# Reading an antibody interface on dihydroneopterin aldolase, one swap at a time

A histidine sits on a short loop of dihydroneopterin aldolase, just past a helix bearing lysines and an arginine. This enzyme, from an unclassified member of the Sorangiineae, was the target for an antibody Fv made of VH and VL chains.

Target sequence: MDERTTLADARQRLRHVFIRDLMVPCFIGVPAPEREQAQRLRINLDLAVREEPGPLADELHSVVDYEKIVKKTRACVRNAHVKLLETLAEQIMAICLEDARVHLARVRLEKLDVFPDSTAGIEIERHGAALGTPDLQRRAEPG

Starting Fv: VH: DVQLQESGPGLVKPSQSLSLTCTVTGYSFSIVYAWNWIRQFPGNELEWMGYISADGITFYNPSLKSRISITRDTSKNQFFLQLNPVTTEDTATYYCARSLLALPHFQYWGQGTLVTVSA VL: DIKMTQSPSLMSASPGEKVTMTCSASSSLEDIYWYQQKPRSSPKPWIYLTDSLSSGVPARFSGSGSGTSYSLTISSMEAEDAATYYCQQGERFPVTFGAGTKLEIK

Structure prediction before any mutation:
Amino acid sequence: MDERTTLADARQRLRHVFIRDLMVPCFIGVPAPEREQAQRLRINLDLAVREEPGPLADELHSVVDYEKIVKKTRACVRNAHVKLLETLAEQIMAICLEDARVHLARVRLEKLDVFPDSTAGIEIERHGAALGTPDLQRRAEPG
Amino acid sequence: DVQLQESGPGLVKPSQSLSLTCTVTGYSFSIVYAWNWIRQFPGNELEWMGYISADGITFYNPSLKSRISITRDTSKNQFFLQLNPVTTEDTATYYCARSLLALPHFQYWGQGTLVTVSA
Amino acid sequence: DIKMTQSPSLMSASPGEKVTMTCSASSSLEDIYWYQQKPRSSPKPWIYLTDSLSSGVPARFSGSGSGTSYSLTISSMEAEDAATYYCQQGERFPVTFGAGTKLEIK
Repeated sequence: MDERTTLADARQRLRHVFIRDLMVPCFIGVPAPEREQAQRLRINLDLAVREEPGPLADELHSVVDYEKIVKKTRACVRNAHVKLLETLAEQIMAICLEDARVHLARVRLEKLDVFPDSTAGIEIERHGAALGTPDLQRRAEPG
Repeated sequence: DVQLQESGPGLVKPSQSLSLTCTVTGYSFSIVYAWNWIRQFPGNELEWMGYISADGITFYNPSLKSRISITRDTSKNQFFLQLNPVTTEDTATYYCARSLLALPHFQYWGQGTLVTVSA
Repeated sequence: DIKMTQSPSLMSASPGEKVTMTCSASSSLEDIYWYQQKPRSSPKPWIYLTDSLSSGVPARFSGSGSGTSYSLTISSMEAEDAATYYCQQGERFPVTFGAGTKLEIK
């Protein structure tokens, strides 16, 4: 994906908000004996956030609260009991898209301890909800 | 605007089966959610009973493991509770609720339905 | 199972008073959740991940704590705050709730 067209973009009035290299212990996708020992999960989040017209107010509610996104993301990984990394990535995506100002989000999850000489993972990207556009978490209204 | 609504019989005899339906409206199907049953006893104590995911993965409270079954019908946006057999101690208000699978924060609850177990 | 113990079970407060109720866990946790319930209503999400207010919750509410000790505080009691408050953990299955603190207006 072209980061210039989907993240920070003055023409579309998009600001780039990001979390880099969030490291958390993870048990997902391991056989039962390995579930007793955490593997390192590296998380990268990228959000294209709509800029409000006019000057930015210096108030927390006027910007996307990345602290809450990180807090919920850590809790999801800590509490995860899903079999697939893909399912965890979608849960983190749902967290990223909770704020309606998020135009697009990218979630990258990397398992660092699967292979000695490589990294394996998943990256997904989703647009924020818009009127008349269905998504996985919303049904279109009748009529 | 996700809405959940419980339905089923309000009176069940001991030794029989309790069956409830939760009907969900206002959402798109998604594998990220857990669909929970939670009950509240007459003394106001809350008990989490278990959940089912959209792809059919279940997790039950061990206190109920031999008696509980949670199923779903994704074509009708419904999920179901079966508790068998019941005793008078199963008299409670039964709620269905949605959470993320890995974040058991129950953001949406049904209205609840009272089930009385008596002879 | 992690036991969640709420204290007090019943309390009263006058309008404008500061209210604090506690929730303790039998084992150390990272986070807990709070719910508000009024008569004939389902529980409402109130505070998530220890200290984050759910949508629509007035700013006079706050949550704090860590490990085995947590609290919910109302900085200035209002009549509409009379309700039962439940704490909940979901870090370890089964999910467990406290027995509730009933808060009444004087």

Numbering runs sequentially along each chain and follows no antibody scheme. All structures and effects on binding were inferred by computational prediction, and none was measured.

In the starting model, VL faced target Lys71, Lys72, Ala75 and Arg78 on that helix, along with the loop's His81. CDR-H3 of VH reached from the same helix to a second one carrying target Gln91 and Ile95. Each variant added one swap to the best design so far and was compared with it.

## 1. VH Y27F

After VH Y27F, predicted binding moved neither up nor down. VH Tyr27, in CDR-H1, had only grazed Arg138 in the target's C-terminal tail. Phenylalanine, the same ring without the hydroxyl, made no steady contact, so the hydroxyl seemed to contribute little. The starting design stayed in place.

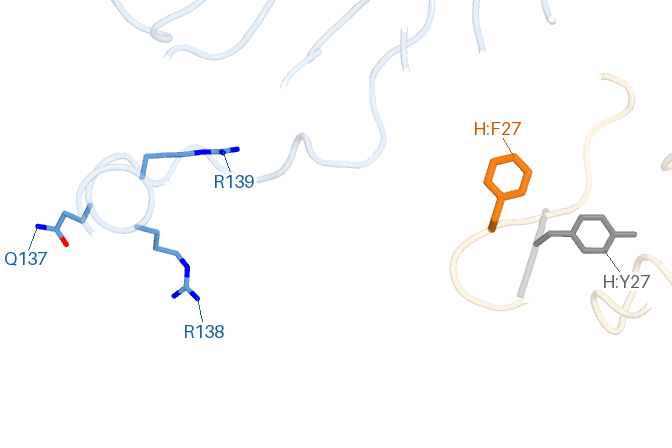
VH Y27F with target Gln137, Arg138 and Arg139, showing the old side chain in gray, the new one in orange and target residues in blue. Here and below, any dashes link polar atoms that lie close in one sampled model; the text counts only contacts that most of the models share.

## 2. VL D51S

VL D51S had a neutral influence on modelled binding. VL Asp51, in CDR-L2, had formed a salt bridge with target Lys71, and serine hydrogen-bonded to that lysine instead. The pose shifted, and VH Ala102 lost contact with target Ala80. An uncharged polar partner apparently served Lys71 about as well as an acid. The swap was not kept.

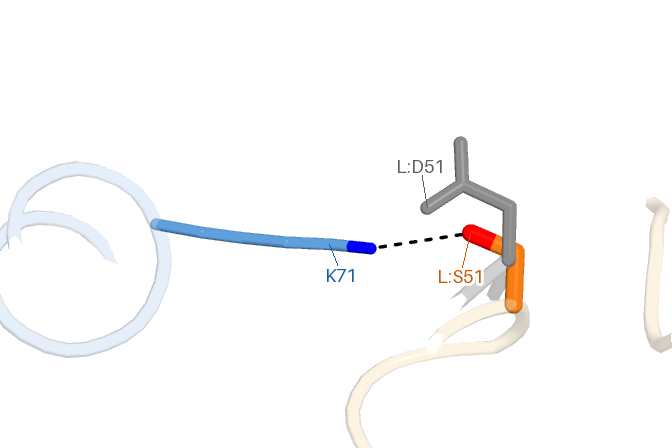
VL D51S with target Lys71.

## 3. VH Y27P

The computed verdict on VH Y27P was neutral for binding. Proline gave up the tyrosine's faint touch on target Arg138 and found no steady partner. Removing the aromatic ring and constraining the backbone made no clear difference, which suggested that the interface depended little on this side chain. Tyrosine stayed.

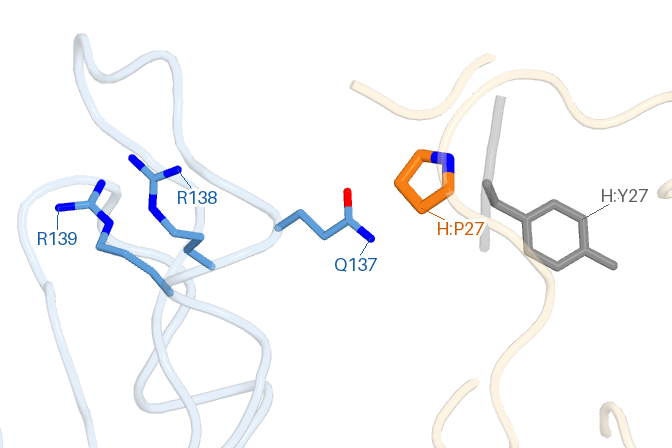
VH Y27P with target Gln137, Arg138 and Arg139.

## 4. VH I31L

Relative to the best design so far, VH I31L was predicted to bind about the same. VH Ile31, in CDR-H1, had brushed target Thr87. Leucine, which branches one carbon farther from the backbone, held no steady contact, and the pose shifted. There had probably been little to lose, and the swap was set aside.

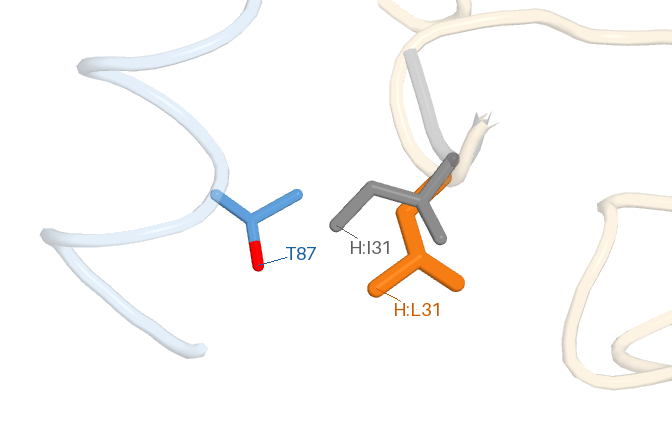
VH I31L with target Thr87.

## 5. VL D31L

With VL D31L, predicted binding went down. VL Asp31, in CDR-L1, had made a salt bridge with target Arg78. The leucine variant could not be placed on the target with confidence, so its contacts were unknown. Leucine can neither balance an arginine's charge nor accept its hydrogen bonds through the side chain, a plausible reason for the decline. Aspartate was retained.

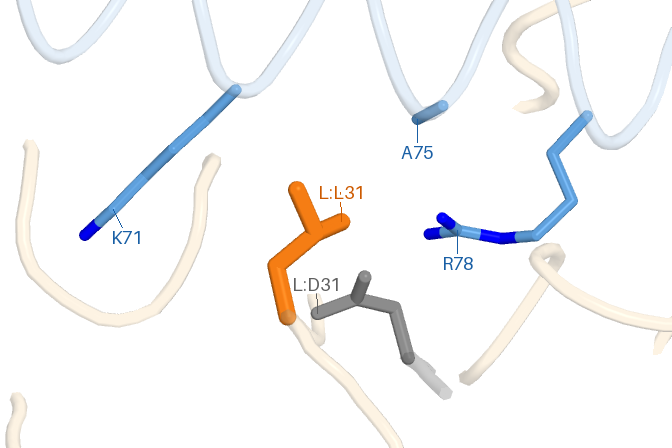
VL D31L with target Lys71, Ala75 and Arg78.

## 6. VH L101W

VH L101W strongly disfavored binding in the model. VH Leu101, in CDR-H3, had rested against target Val82 while its backbone hydrogen-bonded to target Gln91. No reliable arrangement of the complex emerged with tryptophan. Its rigid double ring may have been too large for the space between the target's loop and helix, and the variant was dropped.

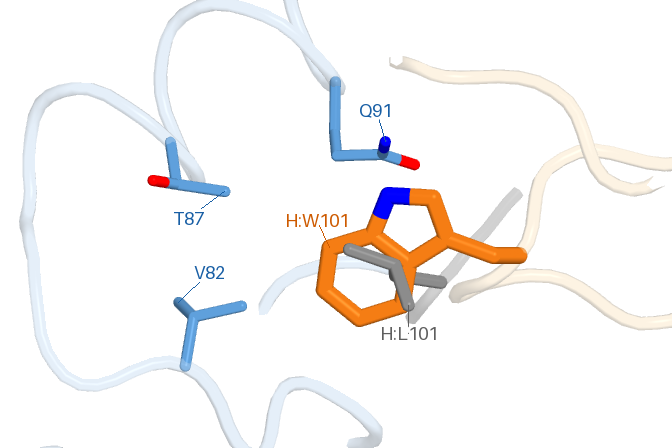
VH L101W with target Val82, Thr87 and Gln91.

## 7. VH Y27R

VH Y27R was judged neutral for predicted binding. Where tyrosine had skimmed target Arg138, arginine just reached target Ala129. Phenylalanine, proline and now a long, positive side chain had all fared alike, as expected of a position on the fringe of an interface. The starting design remained the best so far.

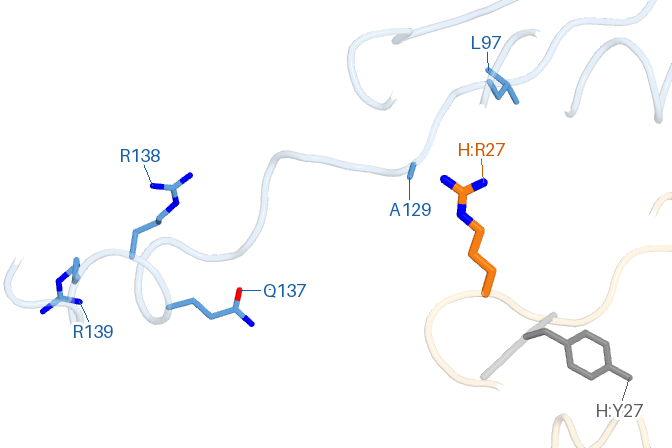
VH Y27R with target Leu97, Ala129, Gln137, Arg138 and Arg139.

## 8. VH Y51N

The VH Y51N variant was expected to bind much like the best design so far. VH Tyr51, in CDR-H2, had made only glancing contact with target His81, and the shorter asparagine made no lasting contact. Lying near the histidine had apparently not made this ring important. The swap was not adopted.

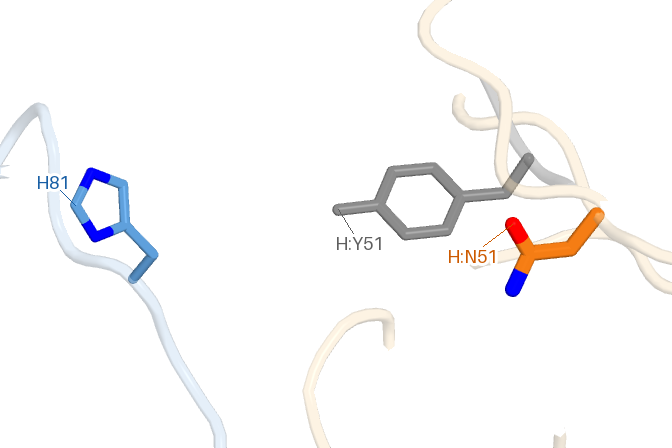
VH Y51N with target His81.

## 9. VH V32L

Modelled binding fell after VH V32L. VH Val32, in CDR-H1, had packed against Glu90 and Gln91 on the target's second helix. With leucine, the model gave no trustworthy pose. Both side chains are hydrophobic, so shape was the likelier problem: leucine reaches farther and may have crowded a spot that compact valine fitted. Valine stayed.

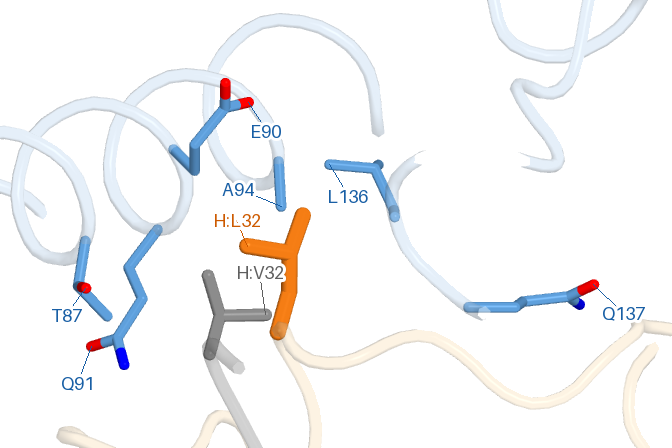
VH V32L with target Thr87, Glu90, Gln91, Ala94, Leu136 and Gln137.

## 10. VH L101I

VH L101I favored binding in the prediction. Leucine had packed on target Val82 and made a backbone hydrogen bond to Gln91, whereas isoleucine only lightly touched those two and His81. Elsewhere, VH Val32 gained a backbone hydrogen bond to target Gln91, and VH Ala102 lost contact with target Ala80.

The isoleucine's own contacts did not explain the gain. Branching close to the backbone may have helped neighboring residues settle without adding tryptophan's bulk. This variant became the best design so far.

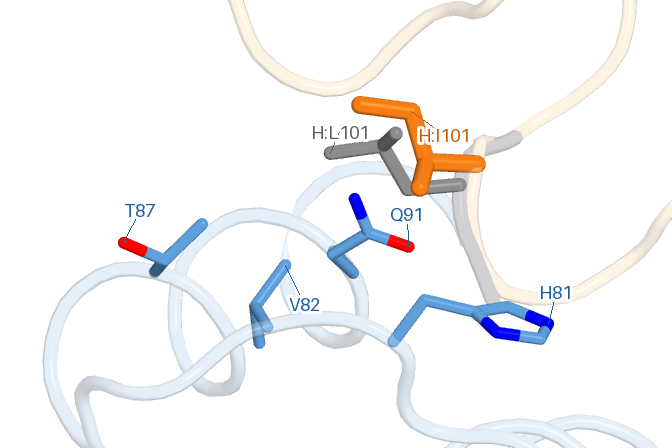
VH L101I with target His81, Val82, Thr87 and Gln91.

## 11. VH A102G

The model rated VH A102G destabilizing for binding. VH Ala102, in CDR-H3, had packed on target Cys76 and made backbone hydrogen bonds to Asn79 and Gln91. Glycine kept only the bond to Gln91. The pose shifted, and VH Val32 lost its own bond to that glutamine. Alanine's methyl group probably both filled a small space and restrained the loop, which glycine would leave floppier. Alanine was kept.

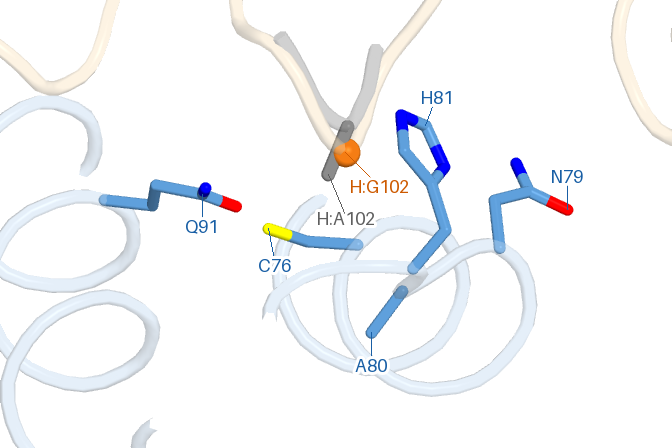
VH A102G with target Cys76, Asn79, Ala80, His81 and Gln91.

## 12. VL E91P

Against the best design so far, VL E91P was predicted to bind no better and no worse. VL Glu91, in CDR-L3, had scarcely touched target Asn79. Proline packed against it, as did VH Ala102 in the shifted pose, but VH Val32 lost its hydrogen bond to target Gln91. These gains and losses may have cancelled, and the swap was not carried forward.

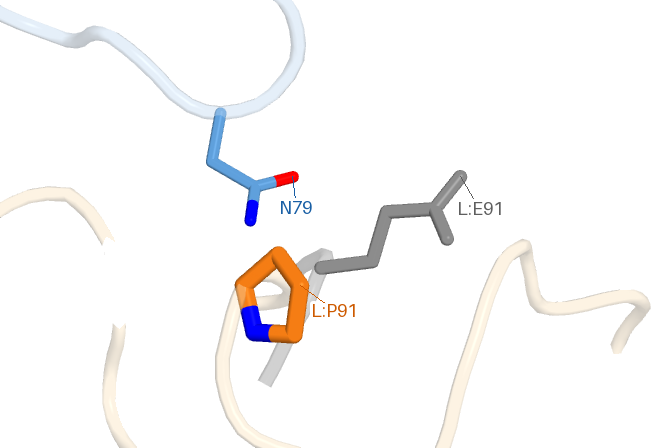
VL E91P with target Asn79.

## 13. VH G26L

VH G26L left computed binding about level. VH Gly26, in CDR-H1, had no steady partner, and leucine merely brushed Asp135 in the target's tail. As the pose moved, VH Ala102 regained target Ala80 and VH Val32 lost its bond to target Gln91. A hydrophobic side chain had little to offer an aspartate, and glycine stayed.

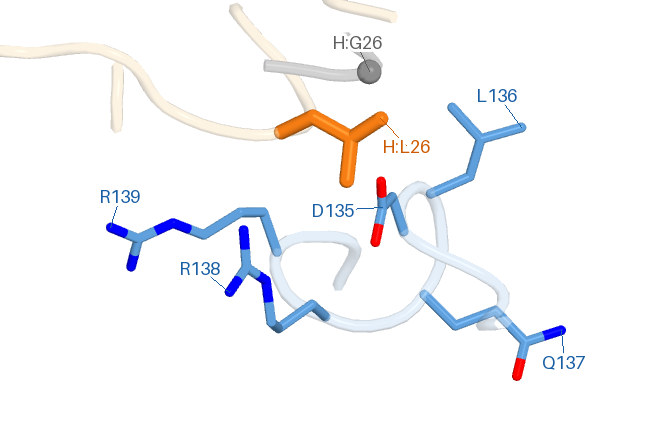
VH G26L with target Asp135, Leu136, Gln137, Arg138 and Arg139.

## 14. VL E91H

VL E91H strongly favored predicted binding. Histidine turned the glutamate's faint contact with target Asn79 into a hydrogen bond. Elsewhere, VL Glu30 gained a salt bridge with target Arg78, and VH Val32 traded its packing on target Gln91 for packing on Ala94.

Histidine's ring can donate or accept hydrogen bonds, which suits an asparagine amide. Proline had also removed the negative charge and touched Asn79, without benefit, so the new polar bond and the accompanying adjustments were the likelier explanation. This variant, still carrying VH L101I, became the best design so far.

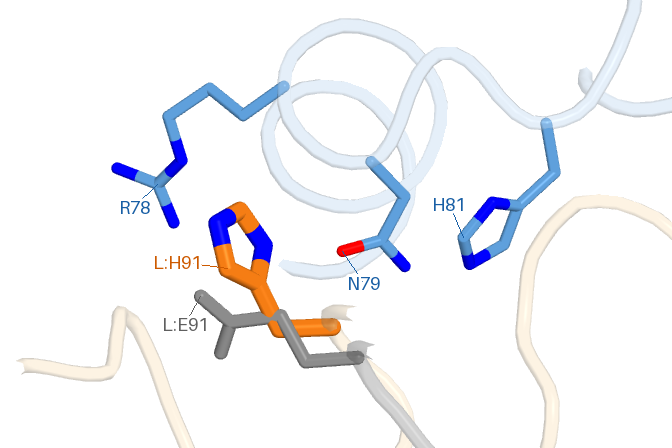
VL E91H with target Arg78, Asn79 and His81.

## 15. VL E30P

The predicted verdict on VL E30P was stabilizing for binding. VL Glu30, in CDR-L1, had both packed on target Arg78 and formed a salt bridge with it. Proline kept only the packing, so contacts alone did not account for the improvement. Its ring may have stiffened the loop, while neighboring VL Asp31 still supplied a negative charge for the arginine. The swap joined the earlier two in the best design so far.

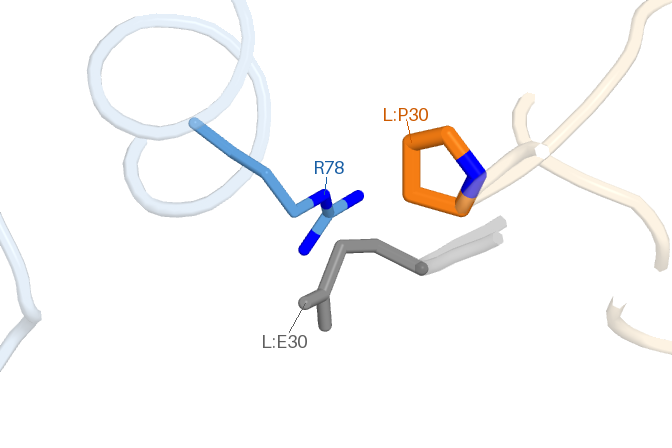
VL E30P with target Arg78.

## 16. VH G26H

The model expected VH G26H to bind about as well as the best design so far. Glycine had made no steady contact, and histidine only grazed target Arg138 in a shifted pose. Like leucine before it, histidine seemed to find little to hold in the target's tail. It was not kept.

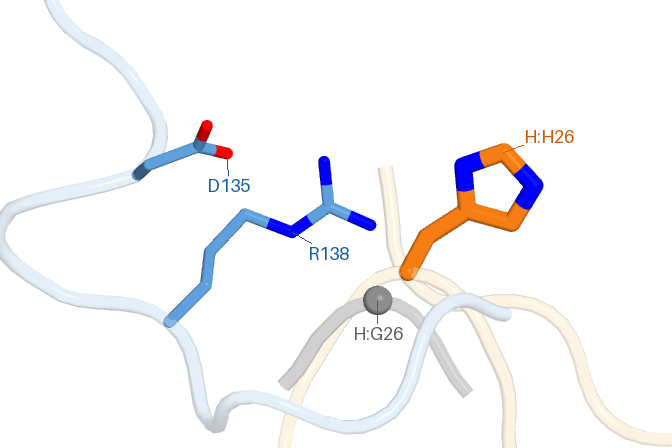
VH G26H with target Asp135 and Arg138.

## 17. VH Y108F

After VH Y108F, predicted binding neither rose nor fell. VH Tyr108, at the end of CDR-H3, had no steady contact with the target, and neither did phenylalanine. The hydroxyl apparently had no role at the interface, and the swap was left out.

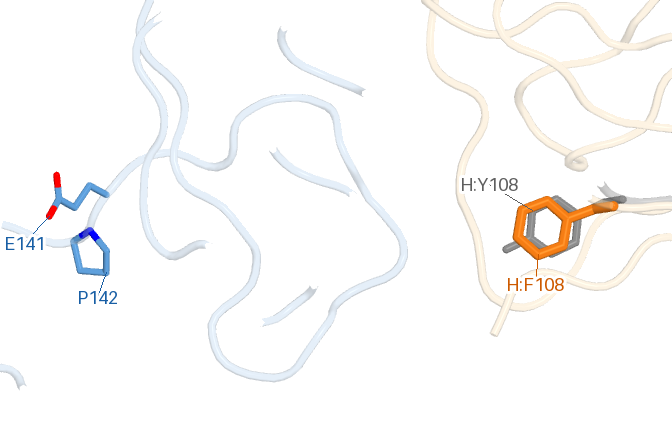
VH Y108F with target Glu141 and Pro142.

## The resulting design

The best design overall carried VH L101I, VL E91H and VL E30P. It was predicted to bind far better than the starting Fv, and its interface was modelled with confidence.

Final Fv: VH: DVQLQESGPGLVKPSQSLSLTCTVTGYSFSIVYAWNWIRQFPGNELEWMGYISADGITFYNPSLKSRISITRDTSKNQFFLQLNPVTTEDTATYYCARSLIALPHFQYWGQGTLVTVSA VL: DIKMTQSPSLMSASPGEKVTMTCSASSSLPDIYWYQQKPRSSPKPWIYLTDSLSSGVPARFSGSGSGTSYSLTISSMEAEDAATYYCQQGHRFPVTFGAGTKLEIK

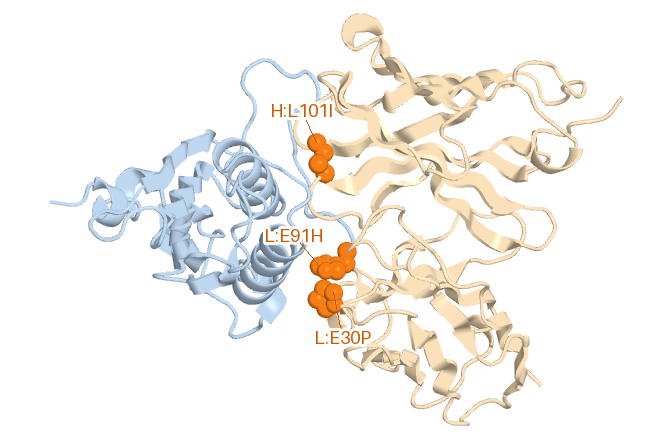
The whole final complex, with the target in pale blue, the Fv in pale orange and side chains that differ from the start as orange spheres.

## What this target wants from a binder

Along the target's basic helix and the adjoining loop, the predictions favored well-placed polar partners. Target Arg78 was served by an acid at VL 31, with proline packing beside it at VL 30. Target Lys71 accepted either aspartate or serine at VL 51. The largest predicted gain came from histidine at VL 91, which in the final model hydrogen-bonded to target Asn79, packed on Arg78 and made a backbone bond to His81.

Around target Cys76 and Gln91, the predictions favored modest hydrophobic side chains: valine at VH 32, isoleucine at VH 101 and alanine at VH 102. In the final model, all three hydrogen-bonded to Gln91 through their backbones. Other contacts went untested by swaps, including VH Leu100 on target Ile95, VH Leu103 and VL Leu49 on target Lys72 and Ala75, and VL Phe93 on target His81.

The predictions argued against extra reach or bulk at VH 32 and VH 101, glycine at VH 102, and a hydrophobic replacement for the acid at VL 31. Swaps at VH 26, 27, 31, 51 and 108, where contact was faint or absent, offered no clear benefit. Overall, the model favored a close fit near Gln91 and suitable partners for Arg78 and Asn79.